A binder for this site on the phosphatidylethanolamine-binding protein from Acetobacteraceae has to cover a few hydrophobic side chains set among many acidic ones, with arginines and exposed backbone groups mixed in. Polar groups that lose their water need new partners in return. All structures and binding effects described here are computed, and none is measured.

Target sequence: MGVMTVTLAMAPGPGFPEGSPAHRYILALALDGDGRPDAPAWIADEEPWPAMRIRPGETDIRGDVQYDEDSGWSLRFFNQADDRSDAPATGLTVHETLRPGAYVTVNEPEGEARSFRVVGVEAV

Starting minibinder, 94 residues: SELVEELREAVKEVLEENKGESAQEISKELLEALREIVSEYVDEKKEELSEEELKEYKREVYREAKEVLEEELKGYGRKMVKLILKIVYFLRHQ

This is the structural model for those sequences.
């Protein structure tokens, strides 16, 4: 499967009883036959898989989808001016096939784990 | 530790010898140098450790290699960050 654009929006939870469509992650991922992020494809690809974080009141920031065999999938965000990153990675826990309505757990370094809902999966 | 110092020296040497080369060329040279060191240390422990203990030792060795790479390459851009993770992956699967 080729790289897809997977859009996540904050699911209902503490402080956001109806979730938040304005809190989003937009990820480039290849998906395997079970609809999960494809680790062999990530390893084989010479190009980064871009990510974007969107939060109300903050400048959108860019990063990459990353894979590590021990810690799993994560996002690493970069300083816009020089493409460097000193921030800890944001963890992604994928529990199920990534299709609209599925949930992903996002483990942001500054906070607690939070559920995000897949709102779109589209070919690039 | 002696492993960490050897890993760090090897990384520094590759970076100095390959100034101005592409990220892909640098990562290839890093992988080759680190494989040699990792294999030496792991082979030495094969005679001493059980299969389970060796697995844990390898995990620690790969973790240390990743940390050394991150420290020595922290000033590099996002392309090198992906290559660090690929180097560690290939060290595990040699």
């Amino acid at each position: 499967m080729g790289v897809m654009t997977v859009t996540l929006a904050m699911a209902p939870g503490p402080g956001f009883p109806e979730g938040s469509p304005a809190h989003r992650y937009i990820l480039a991922l290849a998906l395997d036959g079970d609809g999960r992020p494809d680790a062999p494809a990530w390893i084989a690809d010479e190009e980064p898989w871009p990510a974007m974080r969107i939060r109300p009141g903050e400048t959108d920031i860019r990063g990459d989808v990353q894979y590590d065999e021990d810690s799993g999938w994560s996002l690493r965000f970069f300083n816009q001016a020089d493409d460097r990153s000193d921030a800890p990675a944001t963890g992604l826990t994928v529990h199920e096939t990534l299709r609209p309505g599925a949930y992903v757990t996002v483990n942001e370094p500054e906070g607690e784990a939070r559920s995000f809902r897949v709102v779109g999966v589209e070919a690039v | 530790s002696e492993l960490v110092e050897e890993l760090r020296e090897a990384v520094k040497e590759v970076l100095e010898e390959n100034k101005g080369e592409s990220a892909q060329e640098i990562s290839k040279e890093l992988l080759e140098a680190l494989r040699e060191i990792v294999s030496e240390y792991v082979d030495e422990k094969k005679e001493e450790l059980s299969e389970e203990e060796l697995k844990e030792y390898k995990r620690e060795v790969y973790r240390e290699a990743k940390e050394v790479l991150e420290e020595e390459l922290k000033g590099y851009g996002r392309k090198m960050v992906k290559l660090i993770l690929k180097i560690v992956y290939f060290l595990r699967h040699q």

The binder engages mainly through helix 4. Its Arg78 and Arg92 form salt bridges with target Asp64 and Asp68, its Lys82 and Lys86 hydrogen-bond to the backbone around target Trp42, and its Leu85 and Tyr89 cover target Trp42 and Ile43. Each step is compared with the parent, the best design up to that point.

Step 1, Lys86Tyr + Arg92Asn, is predicted to be strongly detrimental to binding. In the parent, Lys86 bonds to the backbone of target Ile43 and Arg92 pairs with target Asp68. The variant cannot be placed reliably, so its contacts are unknown. Removing two positive charges from an acidic interface is a plausible cause.

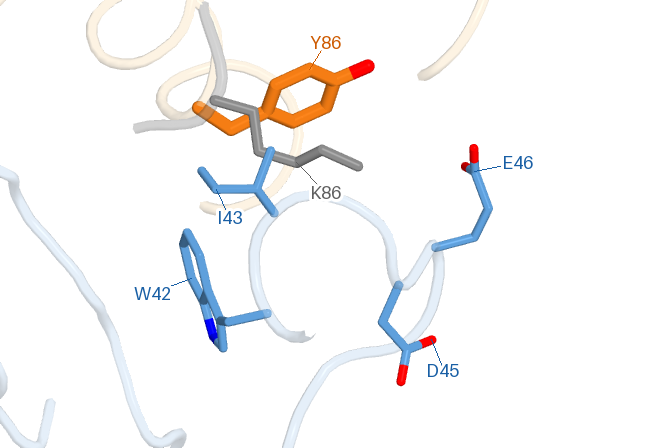
Lys86Tyr is laid onto the parent's pose near target Trp42, Ile43 and Glu46, with the old side chain gray, the new one orange and target residues blue. Dashes in these pictures mark polar contacts in a single prediction; the description keeps to bonds found in a majority of the models.

Against the parent, step 2, Arg92Gln + His93Tyr, likely loses heavily on binding. Glutamine cannot reproduce the salt bridge to target Asp68, and tyrosine replaces a histidine that both touches and hydrogen-bonds to target Glu69. No dependable arrangement emerges, and either substitution could be responsible.

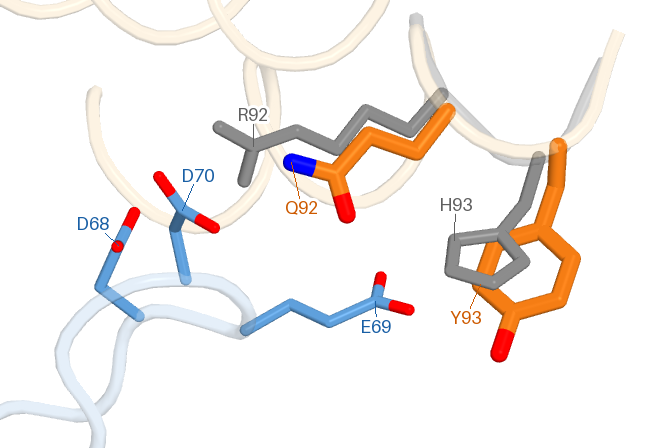
Arg92Gln + His93Tyr is shown with target Asp68, Glu69 and Asp70.

Step 3 brings Gln24Leu + Lys82Glu, probably looser than the parent. Binder Gln24 originally bonds to target Glu46, and Lys82 to the backbone of target Trp42, Asp45 and Glu47. Backbone carbonyls welcome an ammonium group but repel a carboxylate. That suggests trouble at position 82, although the new pose is uncertain and leucine also gives up a hydrogen bond.

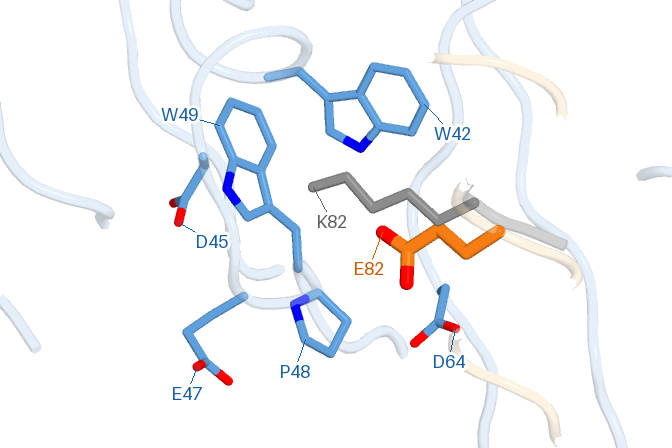
Lys82Glu appears beside target Trp42, Asp45 and Glu47.

Applied in step 4, Leu85Asp is predicted to weaken binding. The leucine rests against target Trp42 and Gln66, while the aspartate variant has no trustworthy placement. Partly burying a negative charge beside an aromatic ring, on an already acidic surface, is probably costly.

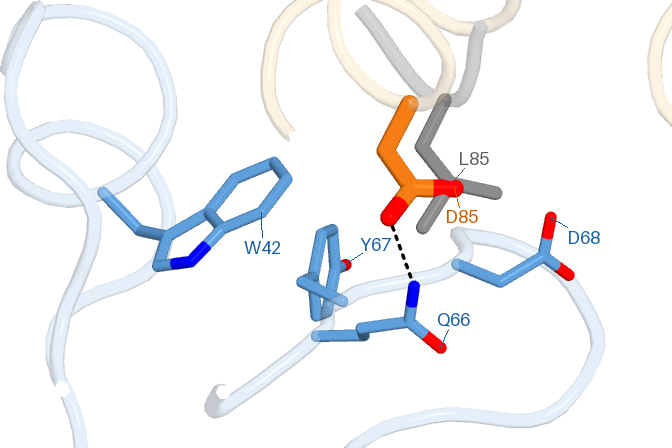
Leu85Asp is drawn with target Trp42, Gln66, Tyr67 and Asp68.

In step 5, Lys86Met + His93Tyr likely binds far less well than the parent. Methionine has roughly the reach of lysine but cannot donate its hydrogen bond to the target Ile43 backbone, and the histidine that meets target Glu69 is gone again. With the bound geometry unresolved, the two effects cannot be separated.

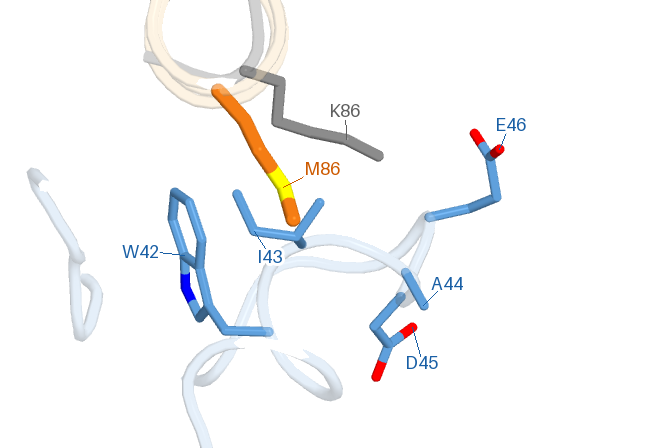
Lys86Met is overlaid on the parent's pose near target Trp42, Ile43 and Glu46.

Step 6 introduces Glu48Val + His93Asn, probably indistinguishable from the parent. Binder position 48, in helix 2, has no lasting target contact with either side chain. Asn93 keeps the hydrogen bond to target Glu69 without histidine's packing, and binder Arg78 gains contact with target Asp83. A small polar residue may suffice at position 93, but the parent is retained.

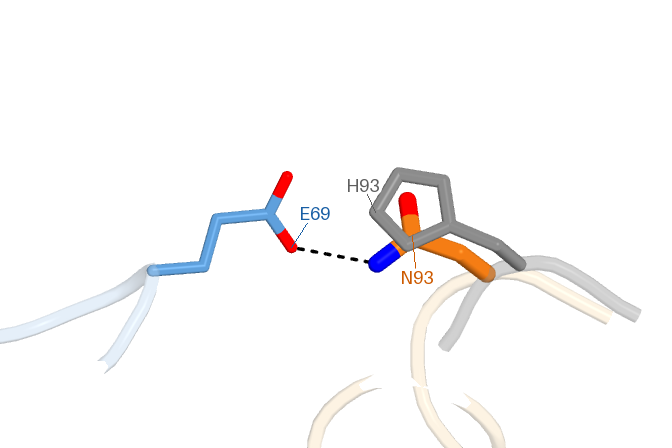
His93Asn is shown next to target Glu69.

Applied in step 7, Arg78Trp + Leu85Val is expected to harm binding severely. The parent's Arg78 pairs with target Asp64 and lies against Phe78. Tryptophan adds bulk and removes the charge, while valine has less reach than leucine toward target Trp42. Either could explain why the variant finds no convincing fit.

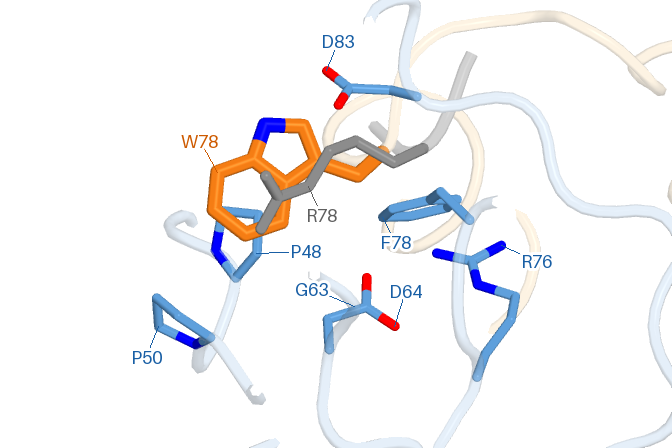
Arg78Trp appears among target Asp64, Arg76, Phe78 and Asp83.

Against the parent, step 8, Ser50Gly + Glu67Asn, likely ties. These binder positions, in a loop and in helix 3, do not engage the target steadily before or after, which fits the neutral result. Neither substitution is kept.

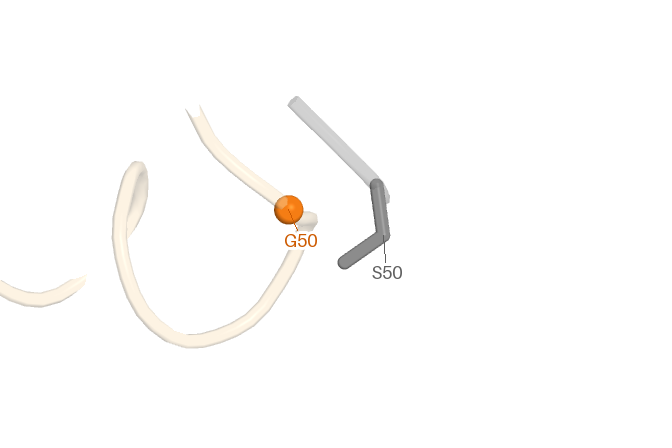
Ser50Gly is shown with no target residue near enough to draw.

Step 9 makes Lys66Arg + Lys86Gln, probably a looser binder than the parent. Binder Lys66, in helix 3, only grazes target Asp68, and arginine preserves its charge. Glutamine removes the charge from the side chain that bonds to the target Ile43 backbone. The new contacts are uncertain. Lys86 has now been replaced in three losing variants, though never alone.

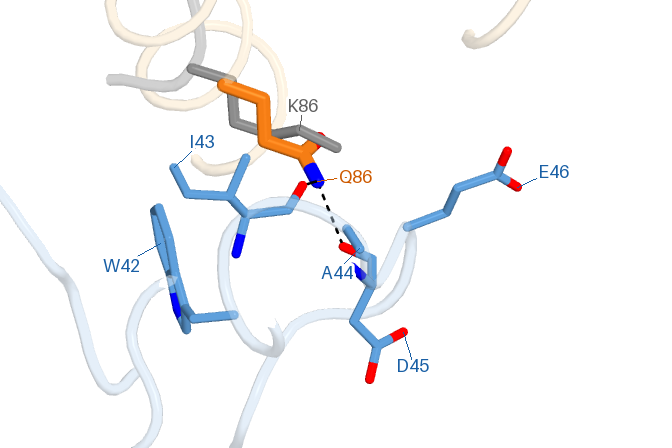
Lys86Gln is drawn beside target Trp42, Ile43 and Glu46.

Applied in step 10, Leu83Gln + Leu85Asn is predicted to benefit binding, and the variant becomes the parent. Asn85 still lies against target Trp42, but trades leucine's contact with Gln66 for packing and a backbone hydrogen bond at target Tyr67. Unlike aspartate, its amide is neutral and can donate a hydrogen bond, which may suit this partly polar spot. Gln83 brushes target Glu46, where leucine had no steady contact.

Elsewhere, binder Glu70 pairs with target Arg76, Lys79 meets target Pro48 and Val81 meets target Phe78, while Gln24 loses its bond to target Glu46. The credit belongs to the two substitutions jointly.

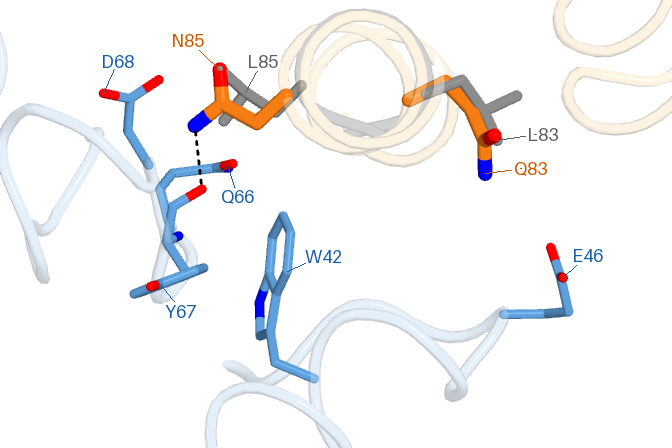
Leu83Gln + Leu85Asn is shown with target Trp42, Glu46, Gln66 and Tyr67.

Against this parent, step 11, Arg78Lys + Lys79Arg, likely loses by a wide margin. Binder Arg78 pairs with target Asp64 and lies along Phe78, while binder Lys79 pairs with target Glu47. The swap preserves net charge yet leaves no reliable pose, suggesting that the shape and placement of these cations matter.

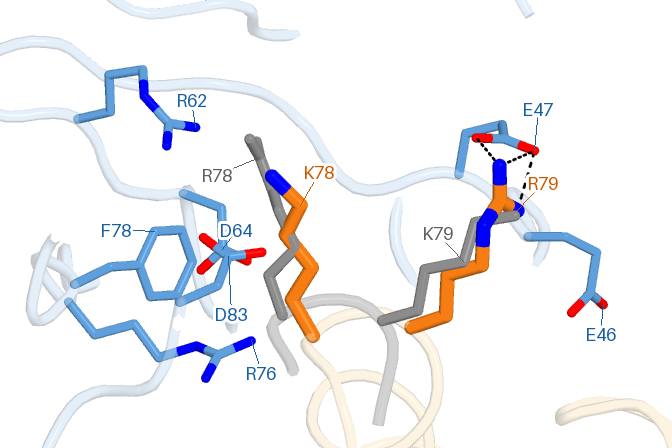
Arg78Lys + Lys79Arg appears with target Glu47, Arg62, Asp64 and Phe78.

Step 12 introduces Val81Tyr, probably tighter than the parent, and it is carried forward. Valine touches target Arg76 and Phe78, and tyrosine keeps both while extending to Ser85. The broader aromatic surface seems to outweigh what is lost: binder Lys79 leaves target Glu47 and Pro48, and Asn85 stops packing against target Tyr67.

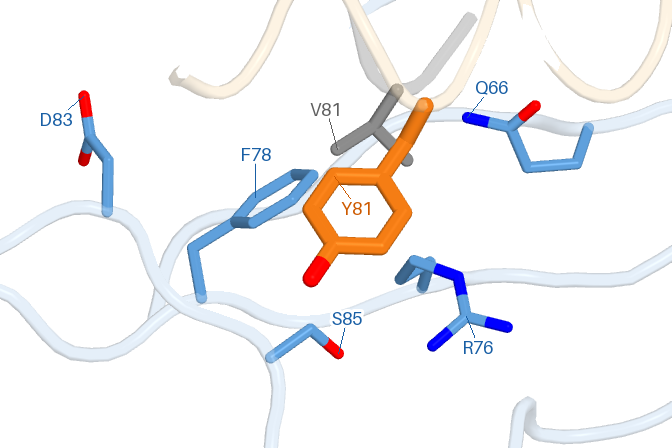
Val81Tyr is drawn with target Arg76, Phe78 and Ser85.

Applied in step 13, Glu70Arg + Asn85Ile is predicted to be detrimental. Binder Arg70 forfeits the salt bridge to target Arg76 and only skims Asp68. Ile85 stays on target Trp42 but cannot make the parent's hydrogen bonds to target Gln66 and the Tyr67 backbone. Other contacts shift, with binder Lys66 replacing Arg59 at target Asp70, but apparently do not repay these polar losses.

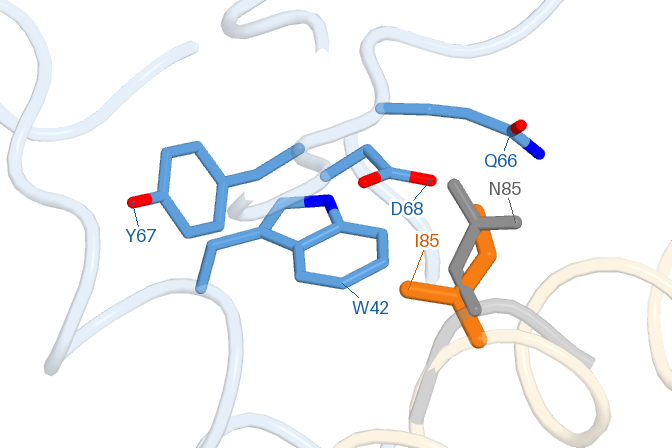
Asn85Ile is shown beside target Trp42, Gln66 and Tyr67.

In step 14, Arg78Lys + Asn85Ser likely falls far behind the parent. Lys78 still touches target Phe78 and Asp83, but lacks arginine's salt bridge to Asp64 and bond to the Gly63 backbone. Ser85 keeps target Trp42 and the Tyr67 backbone bond while losing Gln66. Taken with step 11, this points toward a need for arginine's branched hydrogen-bonding head, although neither step isolates it.

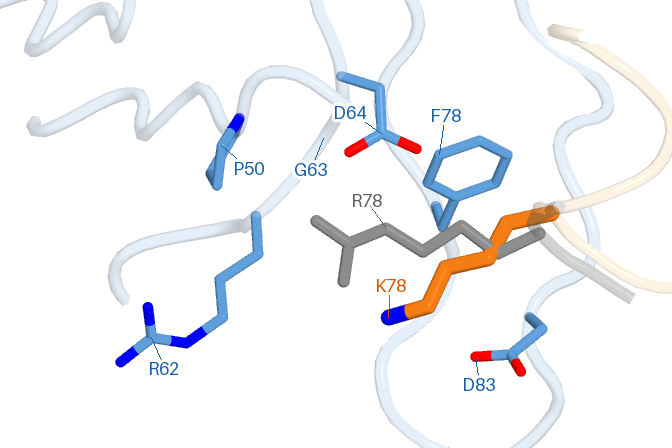
Arg78Lys appears with target Gly63, Asp64, Phe78 and Asp83.

Step 15 makes Lys12Arg, probably no different from the parent in binding. Neither side chain at this helix 1 position holds a target contact, and the substitution is not kept.

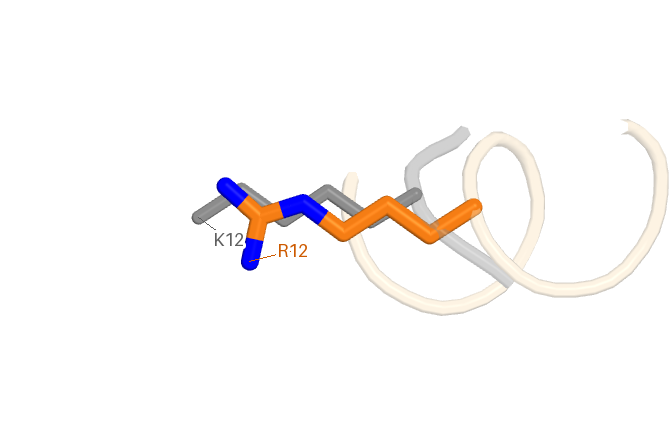
Lys12Arg is shown without target residues, as none lies close by.

Applied in step 16, Gln24Lys + Phe90Asp is expected to weaken binding. The parent's Gln24 and Phe90 lightly touch target Glu46 and Ile43, respectively. Both contacts disappear, and binder Lys86 comes away from target Trp42. Aspartate is plausibly a poor neighbor for the hydrophobic isoleucine, and the added lysine finds no steady acidic partner.

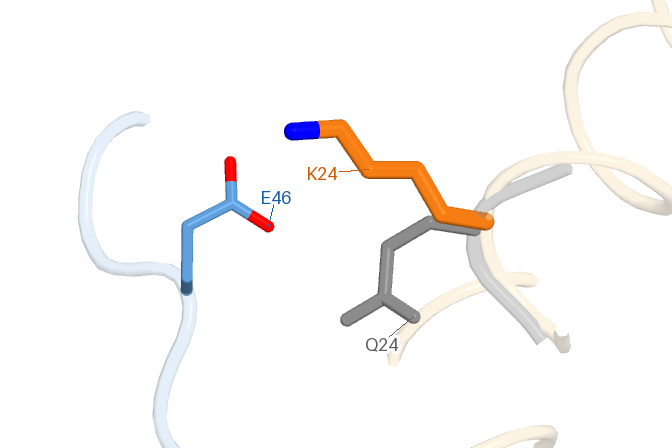
Gln24Lys is drawn near target Glu46.

Against the parent, step 17, Tyr89Glu + Arg92Lys, likely loses substantially. Lys92 keeps the salt bridge to target Asp68 and adds one to Asp70. Glu89 gains a backbone bond to target Glu69, but abandons Ile43 and puts negative charge beside target Asp68 and Glu69. Repulsion and lost hydrophobic cover are the likelier causes, though the lysine may contribute.

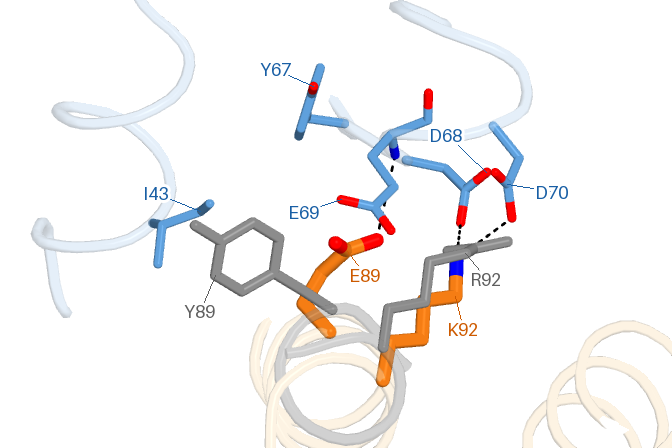
Tyr89Glu + Arg92Lys is shown with target Ile43, Asp68, Glu69 and Asp70.

Step 18 brings Ser39Asn + Tyr76Gln, probably tighter than the parent, and both are kept. Neither binder position, in helix 2 and a loop respectively, contacts the target steadily before or after, so direct contacts do not explain the gain. Elsewhere, binder Lys79 and Arg92 gain salt bridges to target Glu47 and Asp70, and Tyr81 bonds to the target Ser85 backbone. Binder Arg59 leaves target Asp70, and Asn85 loses its bond to target Gln66.

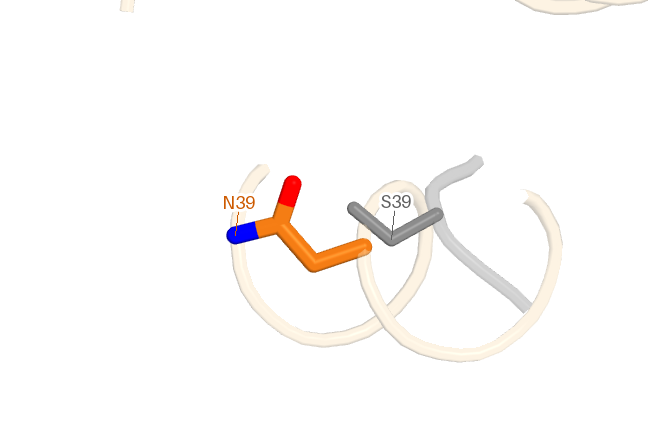
Ser39Asn appears with no target residue within drawing range.

The best design carries Ser39Asn + Tyr76Gln + Val81Tyr + Leu83Gln + Leu85Asn. It is predicted to bind far better than the start, and its interface is modelled with confidence.

Final sequence: SELVEELREAVKEVLEENKGESAQEISKELLEALREIVNEYVDEKKEELSEEELKEYKREVYREAKEVLEEELKGQGRKMYKQINKIVYFLRHQ

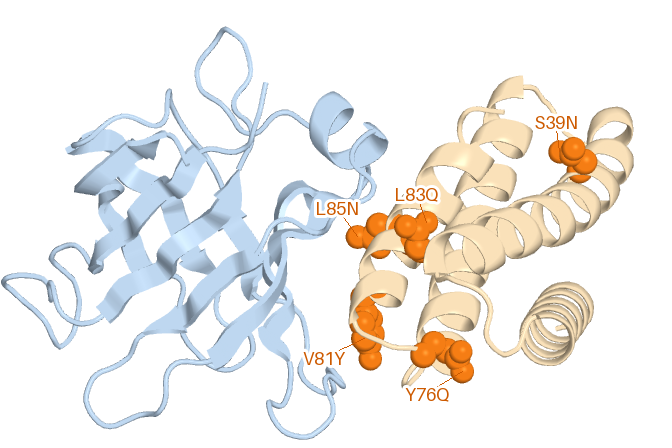
The final complex is shown with the target pale blue, the binder pale orange and side chains that differ from the start as orange spheres.

The predictions favor a helix 4 with precisely placed positive charges: arginine at binder position 78 for target Asp64 and the Gly63 backbone, lysines at 82 and 86 for the backbone around target Trp42 and Ile43, and cations at 79 and 92 for target Glu47 and the Asp68 to Asp70 stretch. Helix 3 supports them, with Lys66 facing target Asp68 and Glu70 facing target Arg76.

They also favor aromatic cover, with binder Tyr81 over target Arg76 and Phe78, and binder Tyr89 and Phe90 on target Ile43. A neutral amide at binder position 85 appears to serve both target Trp42 and the Tyr67 backbone, while histidine or possibly asparagine at 93 suits target Glu69.

The computed results argue against acidic residues at binder positions 82, 85, 89 and 90, against neutralizing Lys86 or Arg92, and against treating lysine as equivalent to Arg78. Among these preferences, only the gain from Tyr81 and the penalty for Asp85 rest on single substitutions. The rest are inferred from paired changes and modelled contacts.